Interviewer: The target is a bacterial PD(D/E)XK endonuclease domain-containing protein: MYHHTKNKGDVGVGFVIADLMSKGIHVCLPISEHLPFDLIAVYPEGRLSRLSVKYRSVTKGRIEVGFKSTYSTSKGISVVPIDKYMVDAIAIYCPDTKEVYYVDHHKFNTSVILRIDPPMNNQTKGVNFARNFRDPFDL

The starting nanobody, numbered sequentially along its chain, is: QVQLQESGGGLVQAGGSLRLSCAASGSTSSIIQMGWYRQAPGKQRELVAVIVDGLINYADSVKGRFTISRDNAKNTVYLQMDSLRPEDTAVYYCNALTLSGDRGMYWGQGTQVTVSS

A model of the two together, with the target as the first chain:
Amino acid sequence: MYHHTKNKGDVGVGFVIADLMSKGIHVCLPISEHLPFDLIAVYPEGRLSRLSVKYRSVTKGRIEVGFKSTYSTSKGISVVPIDKYMVDAIAIYCPDTKEVYYVDHHKFNTSVILRIDPPMNNQTKGVNFARNFRDPFDL
Amino acid sequence: QVQLQESGGGLVQAGGSLRLSCAASGSTSSIIQMGWYRQAPGKQRELVAVIVDGLINYADSVKGRFTISRDNAKNTVYLQMDSLRPEDTAVYYCNALTLSGDRGMYWGQGTQVTVSS
Repeated sequence: MYHHTKNKGDVGVGFVIADLMSKGIHVCLPISEHLPFDLIAVYPEGRLSRLSVKYRSVTKGRIEVGFKSTYSTSKGISVVPIDKYMVDAIAIYCPDTKEVYYVDHHKFNTSVILRIDPPMNNQTKGVNFARNFRDPFDL
Repeated sequence: QVQLQESGGGLVQAGGSLRLSCAASGSTSSIIQMGWYRQAPGKQRELVAVIVDGLINYADSVKGRFTISRDNAKNTVYLQMDSLRPEDTAVYYCNALTLSGDRGMYWGQGTQVTVSS
């Protein structure tokens, strides 16, 4: 029997859930598929964080994260900005590093680049190193 | 709905091995993730290992000693536990995640692992 393959978004959600729980953060899953976030992180102190989950590979030594959502509609693909009022942060699963990264998108404009490799000219000023975005408690 | 049943726990000497099994039944085609958690007396439940669509992650405390695997034909996940230490003593819980159909996290009843020195 031919099954639909599990999409990258669902795989990303699975790994984000596992990463949060491994760090003592609990997870609530919405029943509704129409919300602009994929899950709610429940921190030990009781804080809630609504997370949109992305699945992103490394390209040219970096992870490029656009702050937008893509929908399939009867008229084709629709792309909209992530709702800054309904989404508290973005969680990114990278299959190449096998790590989850957590970004407060309110601190950036429309995107962020998380660098894996050092810049060729050794400049570090203004660079967002992916390794610095691993801790969900920094959100 | 998904039901999970763990087996394979028991008493073992330090340095020994155990293999845990978790059989899934019910709506198993919707399971995207299976894993193992453990809870020692007086401690919170913690992740041991997880498998999501063939990709695997381990807690640092068990890397190199434990191996998770999944047999999709039998809807069963295994945890091979080698080089066991007394601090591995805990109730081990199987866990499954579904993201389509009835979304949820499902837990088994747990199986006791006791490692004596």

Designer: All structures and changes in binding here are computed predictions, and none is confirmed by measurement.

Interviewer: The first variant changes the binder's CDR2 with Asp53 to Asn and Leu55 to Glu, and its CDR3 with Thr98 to Asn. Asp53 rests on target Val11, Leu55 on target Phe15, and Thr98 has no steady partner. Would this hurt predicted binding?

Designer: No, likely no real effect, so the starting design remains the incumbent. Asn53 and Glu55 keep those contacts, and Asn98 stays free. Glu55 adds a hydrogen bond to target Tyr55, perhaps offsetting the cost of a charge beside a nonpolar ring.

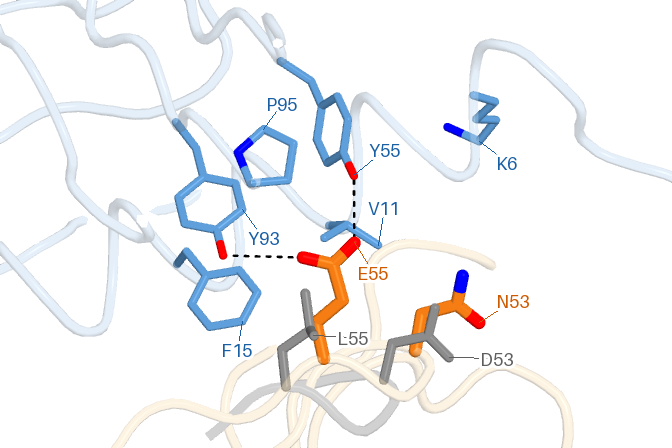
Leu55 to Glu and Asp53 to Asn near target Val11, Phe15 and Tyr55, with old side chains gray, new ones orange and target residues blue. Throughout, dashed lines are the polar contacts of just the one model drawn; the discussion ignores those that don't recur across predictions.

Interviewer: Next come Ile31 to Leu in CDR1, and Leu97 to Arg and Arg103 to Glu in CDR3. Ile31 has no regular contact, Leu97 lies against target Ile17, and Arg103 hydrogen-bonds to the backbone of target Pro30. Do these raise, lower or preserve predicted binding?

Designer: They lower it, and the variant has no reliable placement on the target. Plausibly, arginine brings an unwelcome charge to Ile17, while glutamate cannot donate the bond to Pro30.

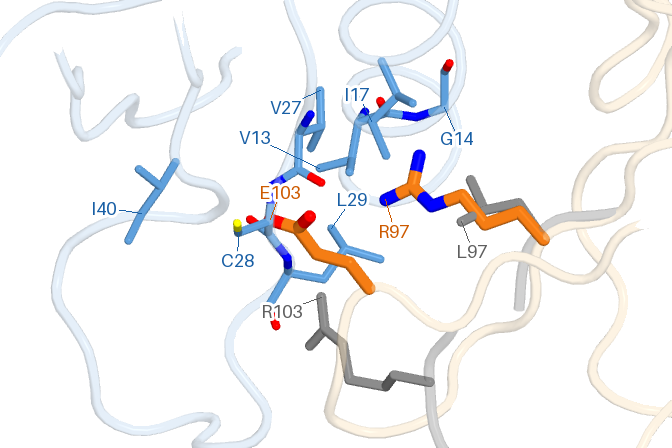
Leu97 to Arg and Arg103 to Glu, laid onto the earlier pose near target Ile17 and Leu29.

Interviewer: Binder Ile32 touches target Asp10, and Leu99 touches target Asp10, Val13 and Leu29. I'm curious whether Ile32 to Val with Leu99 to Asn leaves the target bound more firmly in the model.

Designer: No, less firmly, and the binding geometry becomes uncertain. A polar amide may be a poor substitute for leucine against Val13 and Leu29, though the shortening at 32 could also matter.

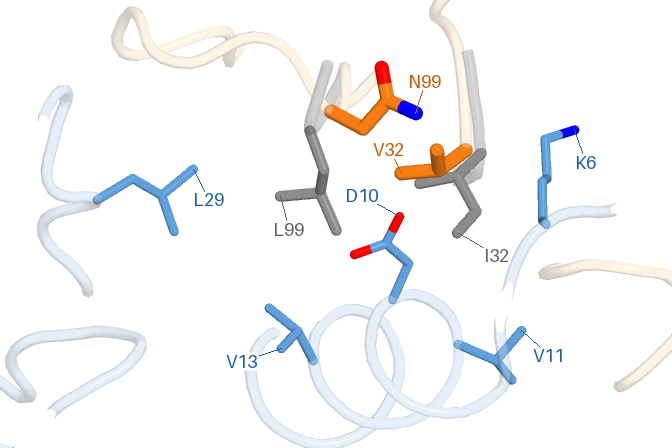
Leu99 to Asn and Ile32 to Val, overlaid on the earlier pose beside target Asp10, Val13 and Leu29.

Interviewer: In CDR2, Val50 meets target Ala18, and Val52 sits on target Val11, Gly14 and Phe15. Is predicted binding diminished by Val50 to Ala and Val52 to Met, plus Leu99 to Phe at the Val13 contact?

Designer: Yes, diminished, with no trustworthy pose to inspect. All three remain nonpolar, so I suspect shape: methionine and phenylalanine may crowd the target helix while alanine leaves a gap.

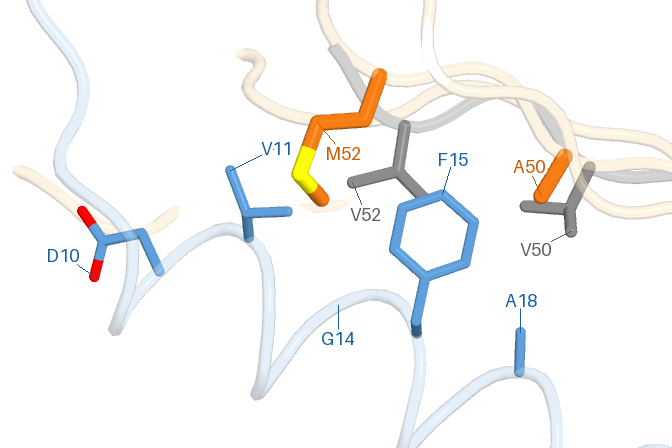
Val52 to Met and Val50 to Ala, with target Val11, Gly14, Phe15 and Ala18.

Interviewer: Predict the consequence of Val50 to Ile with Met105 to Ile. Val50 contacts target Ala18, and Met105, in CDR3, contacts target Met21.

Designer: Probably stronger engagement, and this becomes the incumbent. Ile105 keeps Met21 and also reaches target Val27 and Leu29, while Ile50 only grazes target Gly14, Phe15 and Ala18. The broader hydrophobic contact at 105 is a likely reason, though the mutations aren't separated.

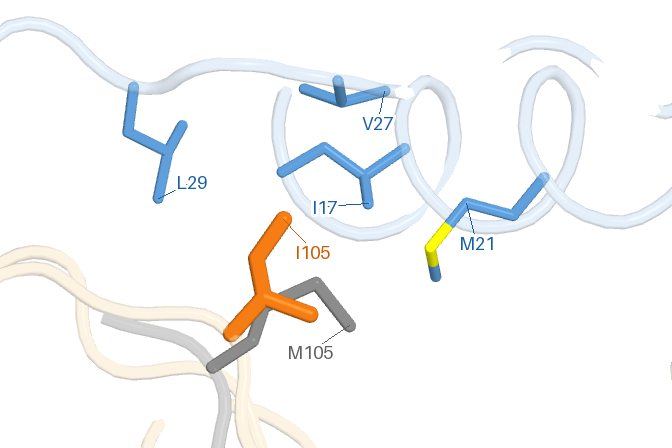
Met105 to Ile among target Ile17, Met21, Val27 and Leu29.

Interviewer: In that incumbent, Ile32 lies on target Asp10 and Val11, Asp53 on Val11, and Leu55 on Phe15. Would Ile32 to Asn, Asp53 to Gln and Leu55 to Ile hurt predicted binding?

Designer: No, they should help a great deal, and all three carry forward. Asn32 hydrogen-bonds to the backbone of target Asp10. Gln53 bonds to that of target Asn7 while keeping Val11, and Ile55 covers both Val11 and Phe15. Binder Gln33 also gains a bond to the target's Gly14 backbone, although Leu99 loses Leu29. Neutral amides seem well suited to this stretch of backbone, but the credit belongs to the set.

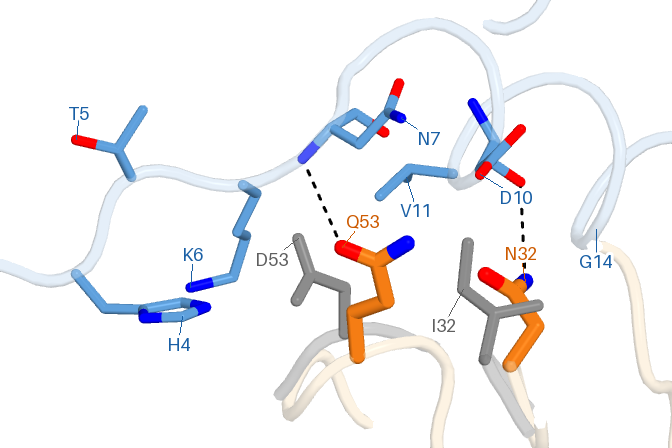
Asp53 to Gln and Ile32 to Asn beside target Asn7, Asp10 and Val11.

Interviewer: Now take Gln33 to Ser, Ile50 to Val and Gly104 to Met. Gln33 both touches and bonds to target Gly14, Ile50 brushes target Phe15 and Ala18, and Gly104 skims target Leu29. Is predicted binding raised, lowered or preserved?

Designer: Lowered, so the incumbent stands. Ser33 has no lasting contact, probably because it is too short to reach Gly14. Val50 settles on Phe15 and Val52 picks up Gly14, while Met104 still only skims Leu29.

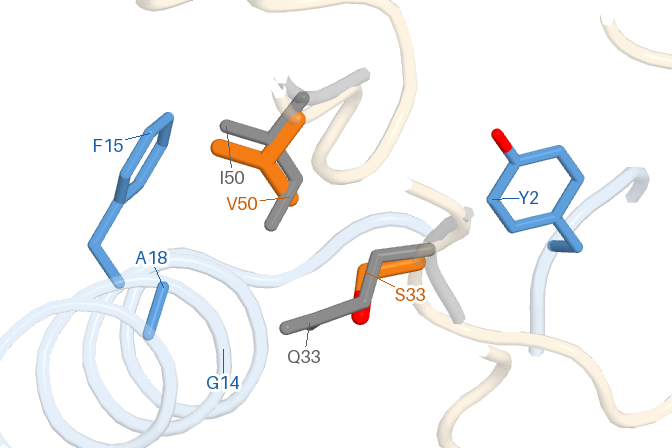
Ile50 to Val and Gln33 to Ser, with target Gly14, Phe15 and Ala18.

Interviewer: Asn32 bonds to target Asp10, Leu97 covers target Ile17, and Leu99 meets target Asp10 and Val13. With Asn32 to Asp, Leu97 to Arg and Leu99 to Ile, is the modelled grip firmer?

Designer: No, far less firm, and no dependable pose emerges. Aspartate gives up the amide's donor and puts a negative charge near Asp10. Arg97 again appears in a losing variant, consistent with Ile17 preferring a nonpolar neighbor.

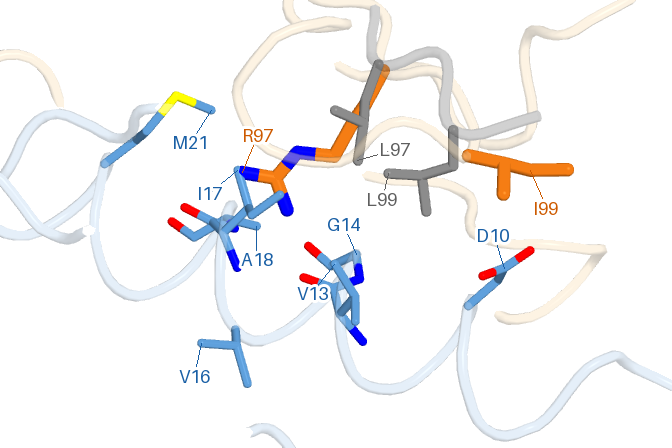
Leu99 to Ile and Leu97 to Arg, superimposed on the earlier pose near target Asp10, Val13 and Ile17.

Interviewer: What about Asn32 to Tyr, Gln33 to Thr and Leu97 to Tyr, whose present partners are target Asp10, Gly14 and Ile17, respectively? Is predicted binding diminished?

Designer: Yes, greatly. Tyr32 touches Asp10 and bonds to the target backbone there and at Val11. Tyr97 spreads over target Gly14, Ile17 and Met21 and bonds to the Ala18 backbone. But Thr33 disengages, and Leu99 loses Asp10 and Val13. The rings may gain their contacts by displacing more valuable ones.

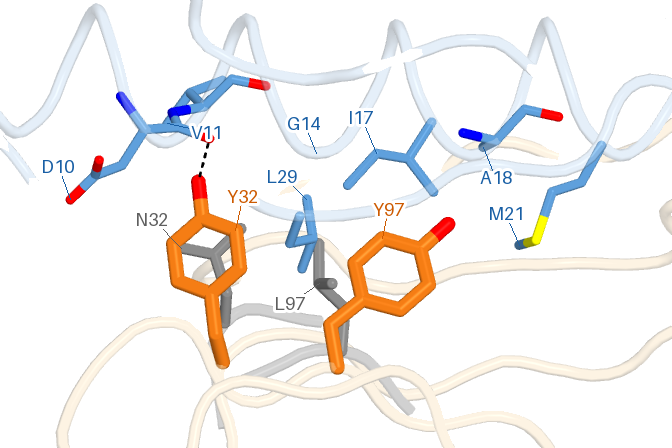
Leu97 to Tyr and Asn32 to Tyr, with target Asp10, Val11, Ile17 and Ala18.

Interviewer: Predict the effect of Asn32 to Tyr paired with Arg103 to Ile. The old residues bond to the target backbone at Asp10 and Pro30.

Designer: Probably much weaker engagement, with the binder's position left unresolved. Isoleucine's side chain cannot replace the bond to Pro30, and tyrosine may be too bulky at 32. Either could be responsible.

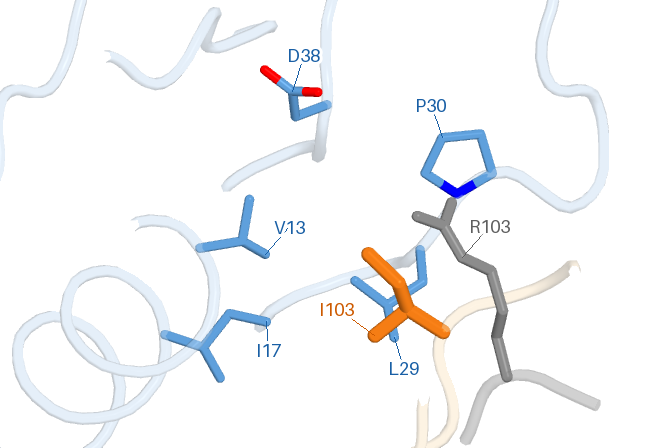
Arg103 to Ile, placed on the earlier pose near target Leu29, Pro30 and Asp38.

Interviewer: Would Gln33 to Thr with Leu99 to Tyr hurt in the model? Gln33 holds target Gly14, and Leu99 lies against target Asp10 and Val13.

Designer: Yes, it's predicted to hurt. Tyr99 keeps both partners, adds Gly14 and bonds to the Asp10 backbone. However, Asn32 loses its own bond there, and Thr33 hardly reaches Gly14. That looks like two hydrogen bonds traded for one.

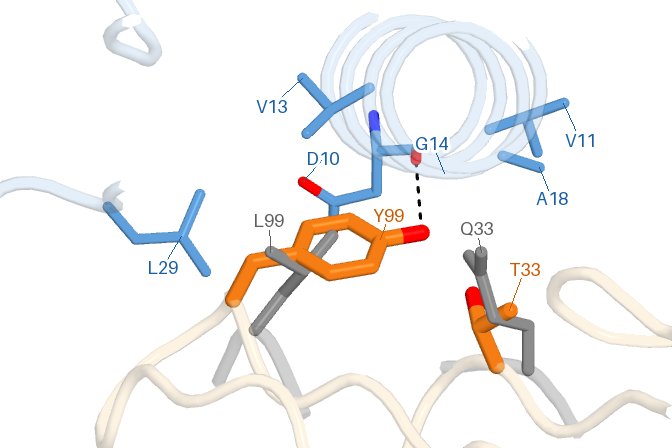
Leu99 to Tyr and Gln33 to Thr near target Asp10, Val13 and Gly14.

Interviewer: Within CDR3, Leu97 sits on target Ile17, while Ser100 and Gly104 just brush target Asp10 and Leu29, respectively. Indicate whether Leu97 to Met, Ser100 to Thr and Gly104 to Val raise, lower or preserve predicted binding.

Designer: They lower it sharply, and the pose is too uncertain to explain why. One possibility is that branched residues at 100 and 104 restrict the shape this loop needs.

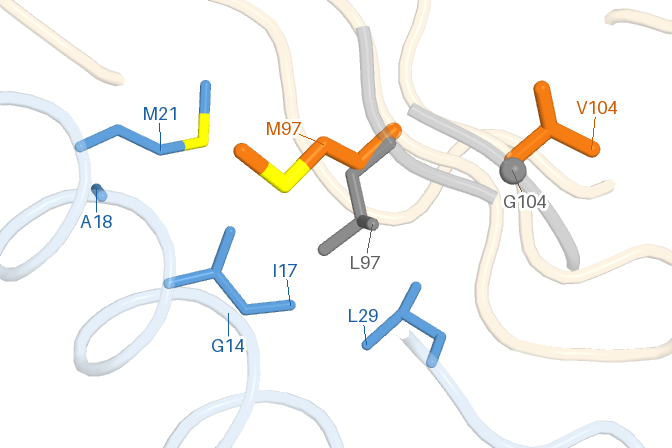
Leu97 to Met and Gly104 to Val, with target Ile17, Met21 and Leu29.

Interviewer: Gln53 bonds to target Asn7 and touches Val11, Ile55 spans target Val11 and Phe15, and Gly101 has no fixed partner. Do Gln53 to Asn, Ile55 to Glu and Gly101 to Arg give a firmer predicted hold?

Designer: No, a much looser one. Asn53 keeps Val11 but loses Asn7. Glu55 keeps Phe15 and bonds to target Tyr55, but loses Val11. Binder Asn57 gains a bond to the backbone of target Lys98, and Arg101 finds no partner. Asn53 and Glu55 made little difference in the starting design, so Gln53 and Ile55 may offer something extra, although Arg101 clouds the comparison.

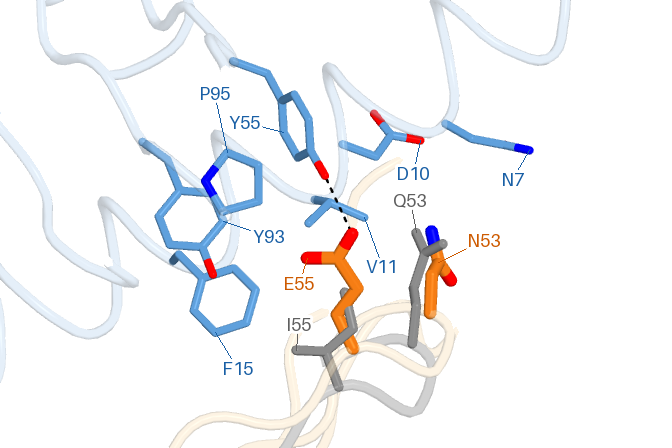
Ile55 to Glu and Gln53 to Asn, with target Asn7, Val11, Phe15 and Tyr55.

Interviewer: Is predicted binding diminished by Val52 to Ala, Thr98 to Asn and Ile105 to Leu? Val52 contacts target Val11 and Phe15, Thr98 grazes target Leu29, and Ile105 contacts target Met21, Val27 and Leu29.

Designer: Yes, severely, and the binder shifts. Ala52 retains only Val11, Asn98 is unengaged, and Leu105 just skims target Ile17, Met21 and Leu29. Asn32 swaps its backbone bond for another bond to Asp10, Ile55 leaves Val11, and Arg103 meets target Ile31 and Glu33. Loosening two hydrophobic contacts at once probably allows the slip.

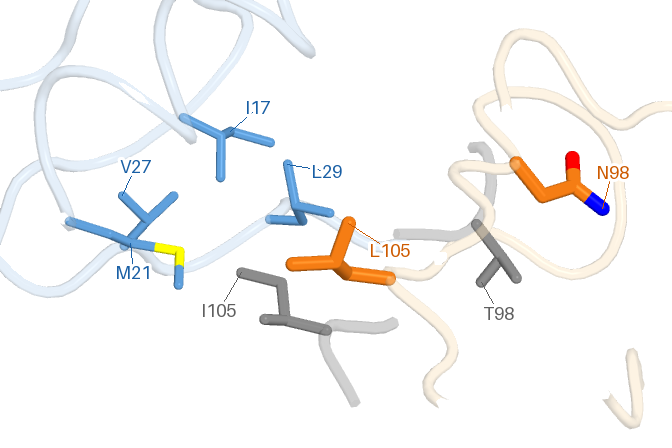
Ile105 to Leu and Thr98 to Asn near target Met21, Val27 and Leu29.

Interviewer: Predict the result of Leu99 to Tyr, Arg103 to His and Ile105 to Leu. Leu99 touches target Asp10 and Val13, Arg103 bonds to target Pro30, and Ile105 covers the target's Met21 patch.

Designer: Probably far weaker engagement, without a credible pose. Tyr99 and Leu105 have each featured in a losing variant already, and histidine may be too short to reach Pro30.

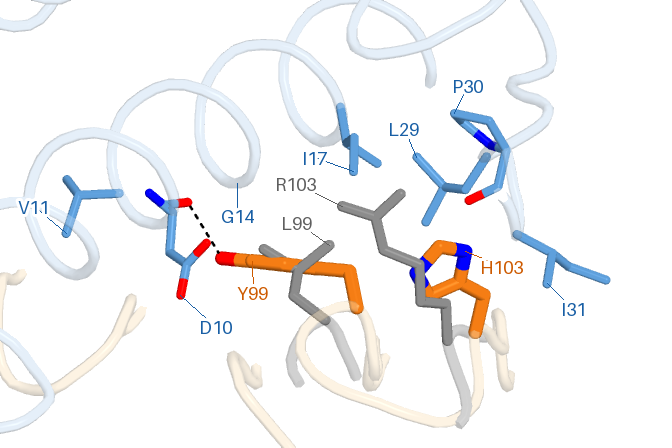
Leu99 to Tyr and Arg103 to His, with target Asp10, Leu29 and Pro30.

Interviewer: Would Leu97 to Val, Asp102 to Arg and Arg103 to Lys hurt predicted binding? Leu97 rests on target Ile17, Asp102 has no steady contact, and Arg103 bonds to the target's Pro30 backbone.

Designer: No, they should help, and this is the new incumbent. Val97 keeps Ile17, and Lys103 keeps the Pro30 bond while also lying against target Leu29. Lysine plausibly suits the spot by combining a donor tip with a nonpolar stem. Arg102 has no stable partner, so contacts don't explain any share it has in the gain.

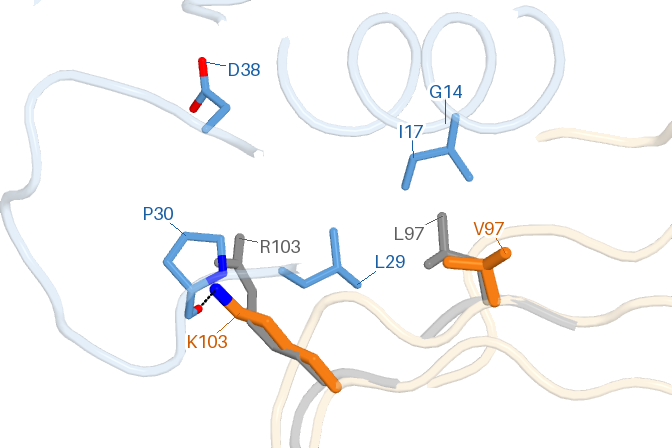
Arg103 to Lys and Leu97 to Val beside target Ile17, Leu29 and Pro30.

Interviewer: Ile55 still spans target Val11 and Phe15, and Gly104 lightly touches target Leu29. Do Ile55 to Pro and Gly104 to Glu raise, lower or preserve predicted binding?

Designer: They lower it substantially. Pro55 retains only Phe15, Glu104 makes just a glancing contact with Leu29, and the framework's Tyr37 loses target Ser22. Proline probably covers too little of the helix, and losing glycine may strain CDR3.

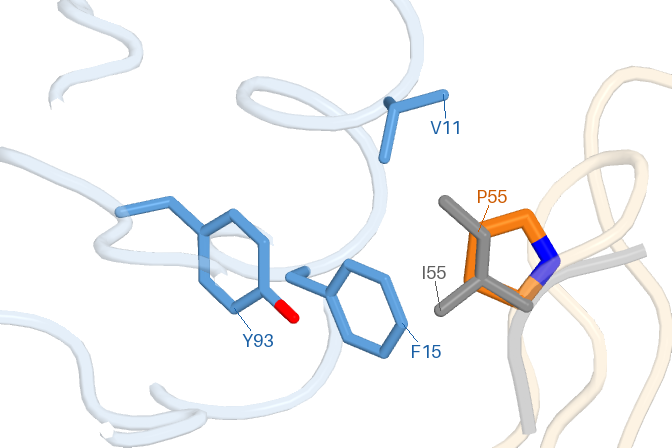
Ile55 to Pro, with target Val11, Phe15 and Tyr93.

Interviewer: Asn32 bonds to target Asp10, Val52 lies on target Val11 and Phe15, and Ile105 on target Met21, Val27 and Leu29. Do Asn32 to Gln, Val52 to Trp and Ile105 to Val leave the target more firmly bound in the model?

Designer: No, much less firmly, and the arrangement cannot be placed with confidence. Tryptophan may not fit where valine does, glutamine may overshoot Asp10, and valine at 105 may underfill its patch.

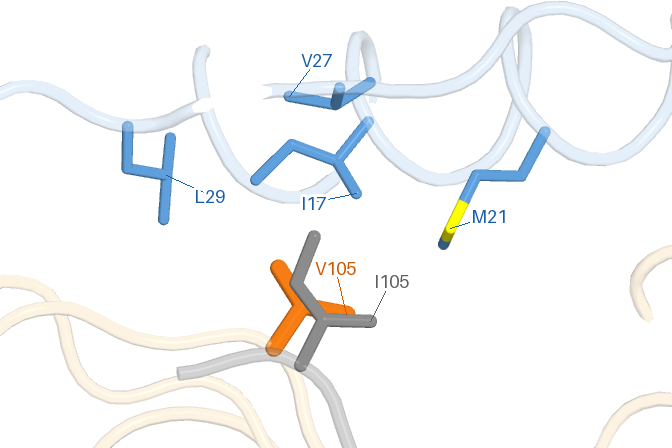
Ile105 to Val near target Ile17, Met21, Val27 and Leu29.

Interviewer: Which design comes out best overall?

Designer: The incumbent carrying Asn32, Ile50, Gln53, Ile55, Val97, Arg102, Lys103 and Ile105. It is predicted to bind far better than the start, with a confidently modelled interface. Its sequence is: QVQLQESGGGLVQAGGSLRLSCAASGSTSSINQMGWYRQAPGKQRELVAIIVQGIINYADSVKGRFTISRDNAKNTVYLQMDSLRPEDTAVYYCNAVTLSGRKGIYWGQGTQVTVSS

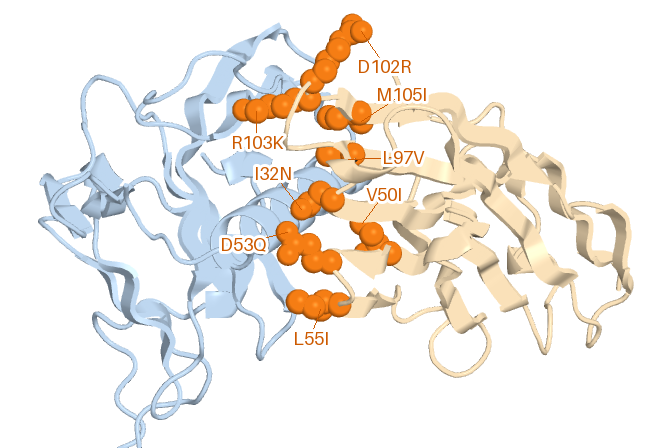
The whole final complex, with the target pale blue, the binder pale orange and side chains that differ from the start as orange spheres.

Interviewer: So what does this target want from a binder?

Designer: The predictions favor aliphatic side chains of closely matched size along its helix and neighboring patch. Binder Val52 and Ile55 cover target Val11 and Phe15, Val97 meets Ile17, Leu99 meets Asp10, Val13 and Leu29, and Ile105 covers Met21, Val27 and Leu29. The framework's Tyr37 and Trp107 also lean on Met21.

They also favor donors that reach the target backbone: Asn32 to Asp10, Gln33 to Gly14 and Lys103 to Pro30. Gln53 rests on target Val11, though its bond to Asn7 is absent from the final model, and binder Ile56 and Asn57 contact target Lys98.

Because the mutations come in groups, the warnings are tentative. The predictions argue against aromatic rings at binder positions 32, 52, 97 and 99, arginine at 97, shorter residues at 33, and giving up the long, positive side chain at 103. They also favor keeping Gly104 and the isoleucines at 55 and 105.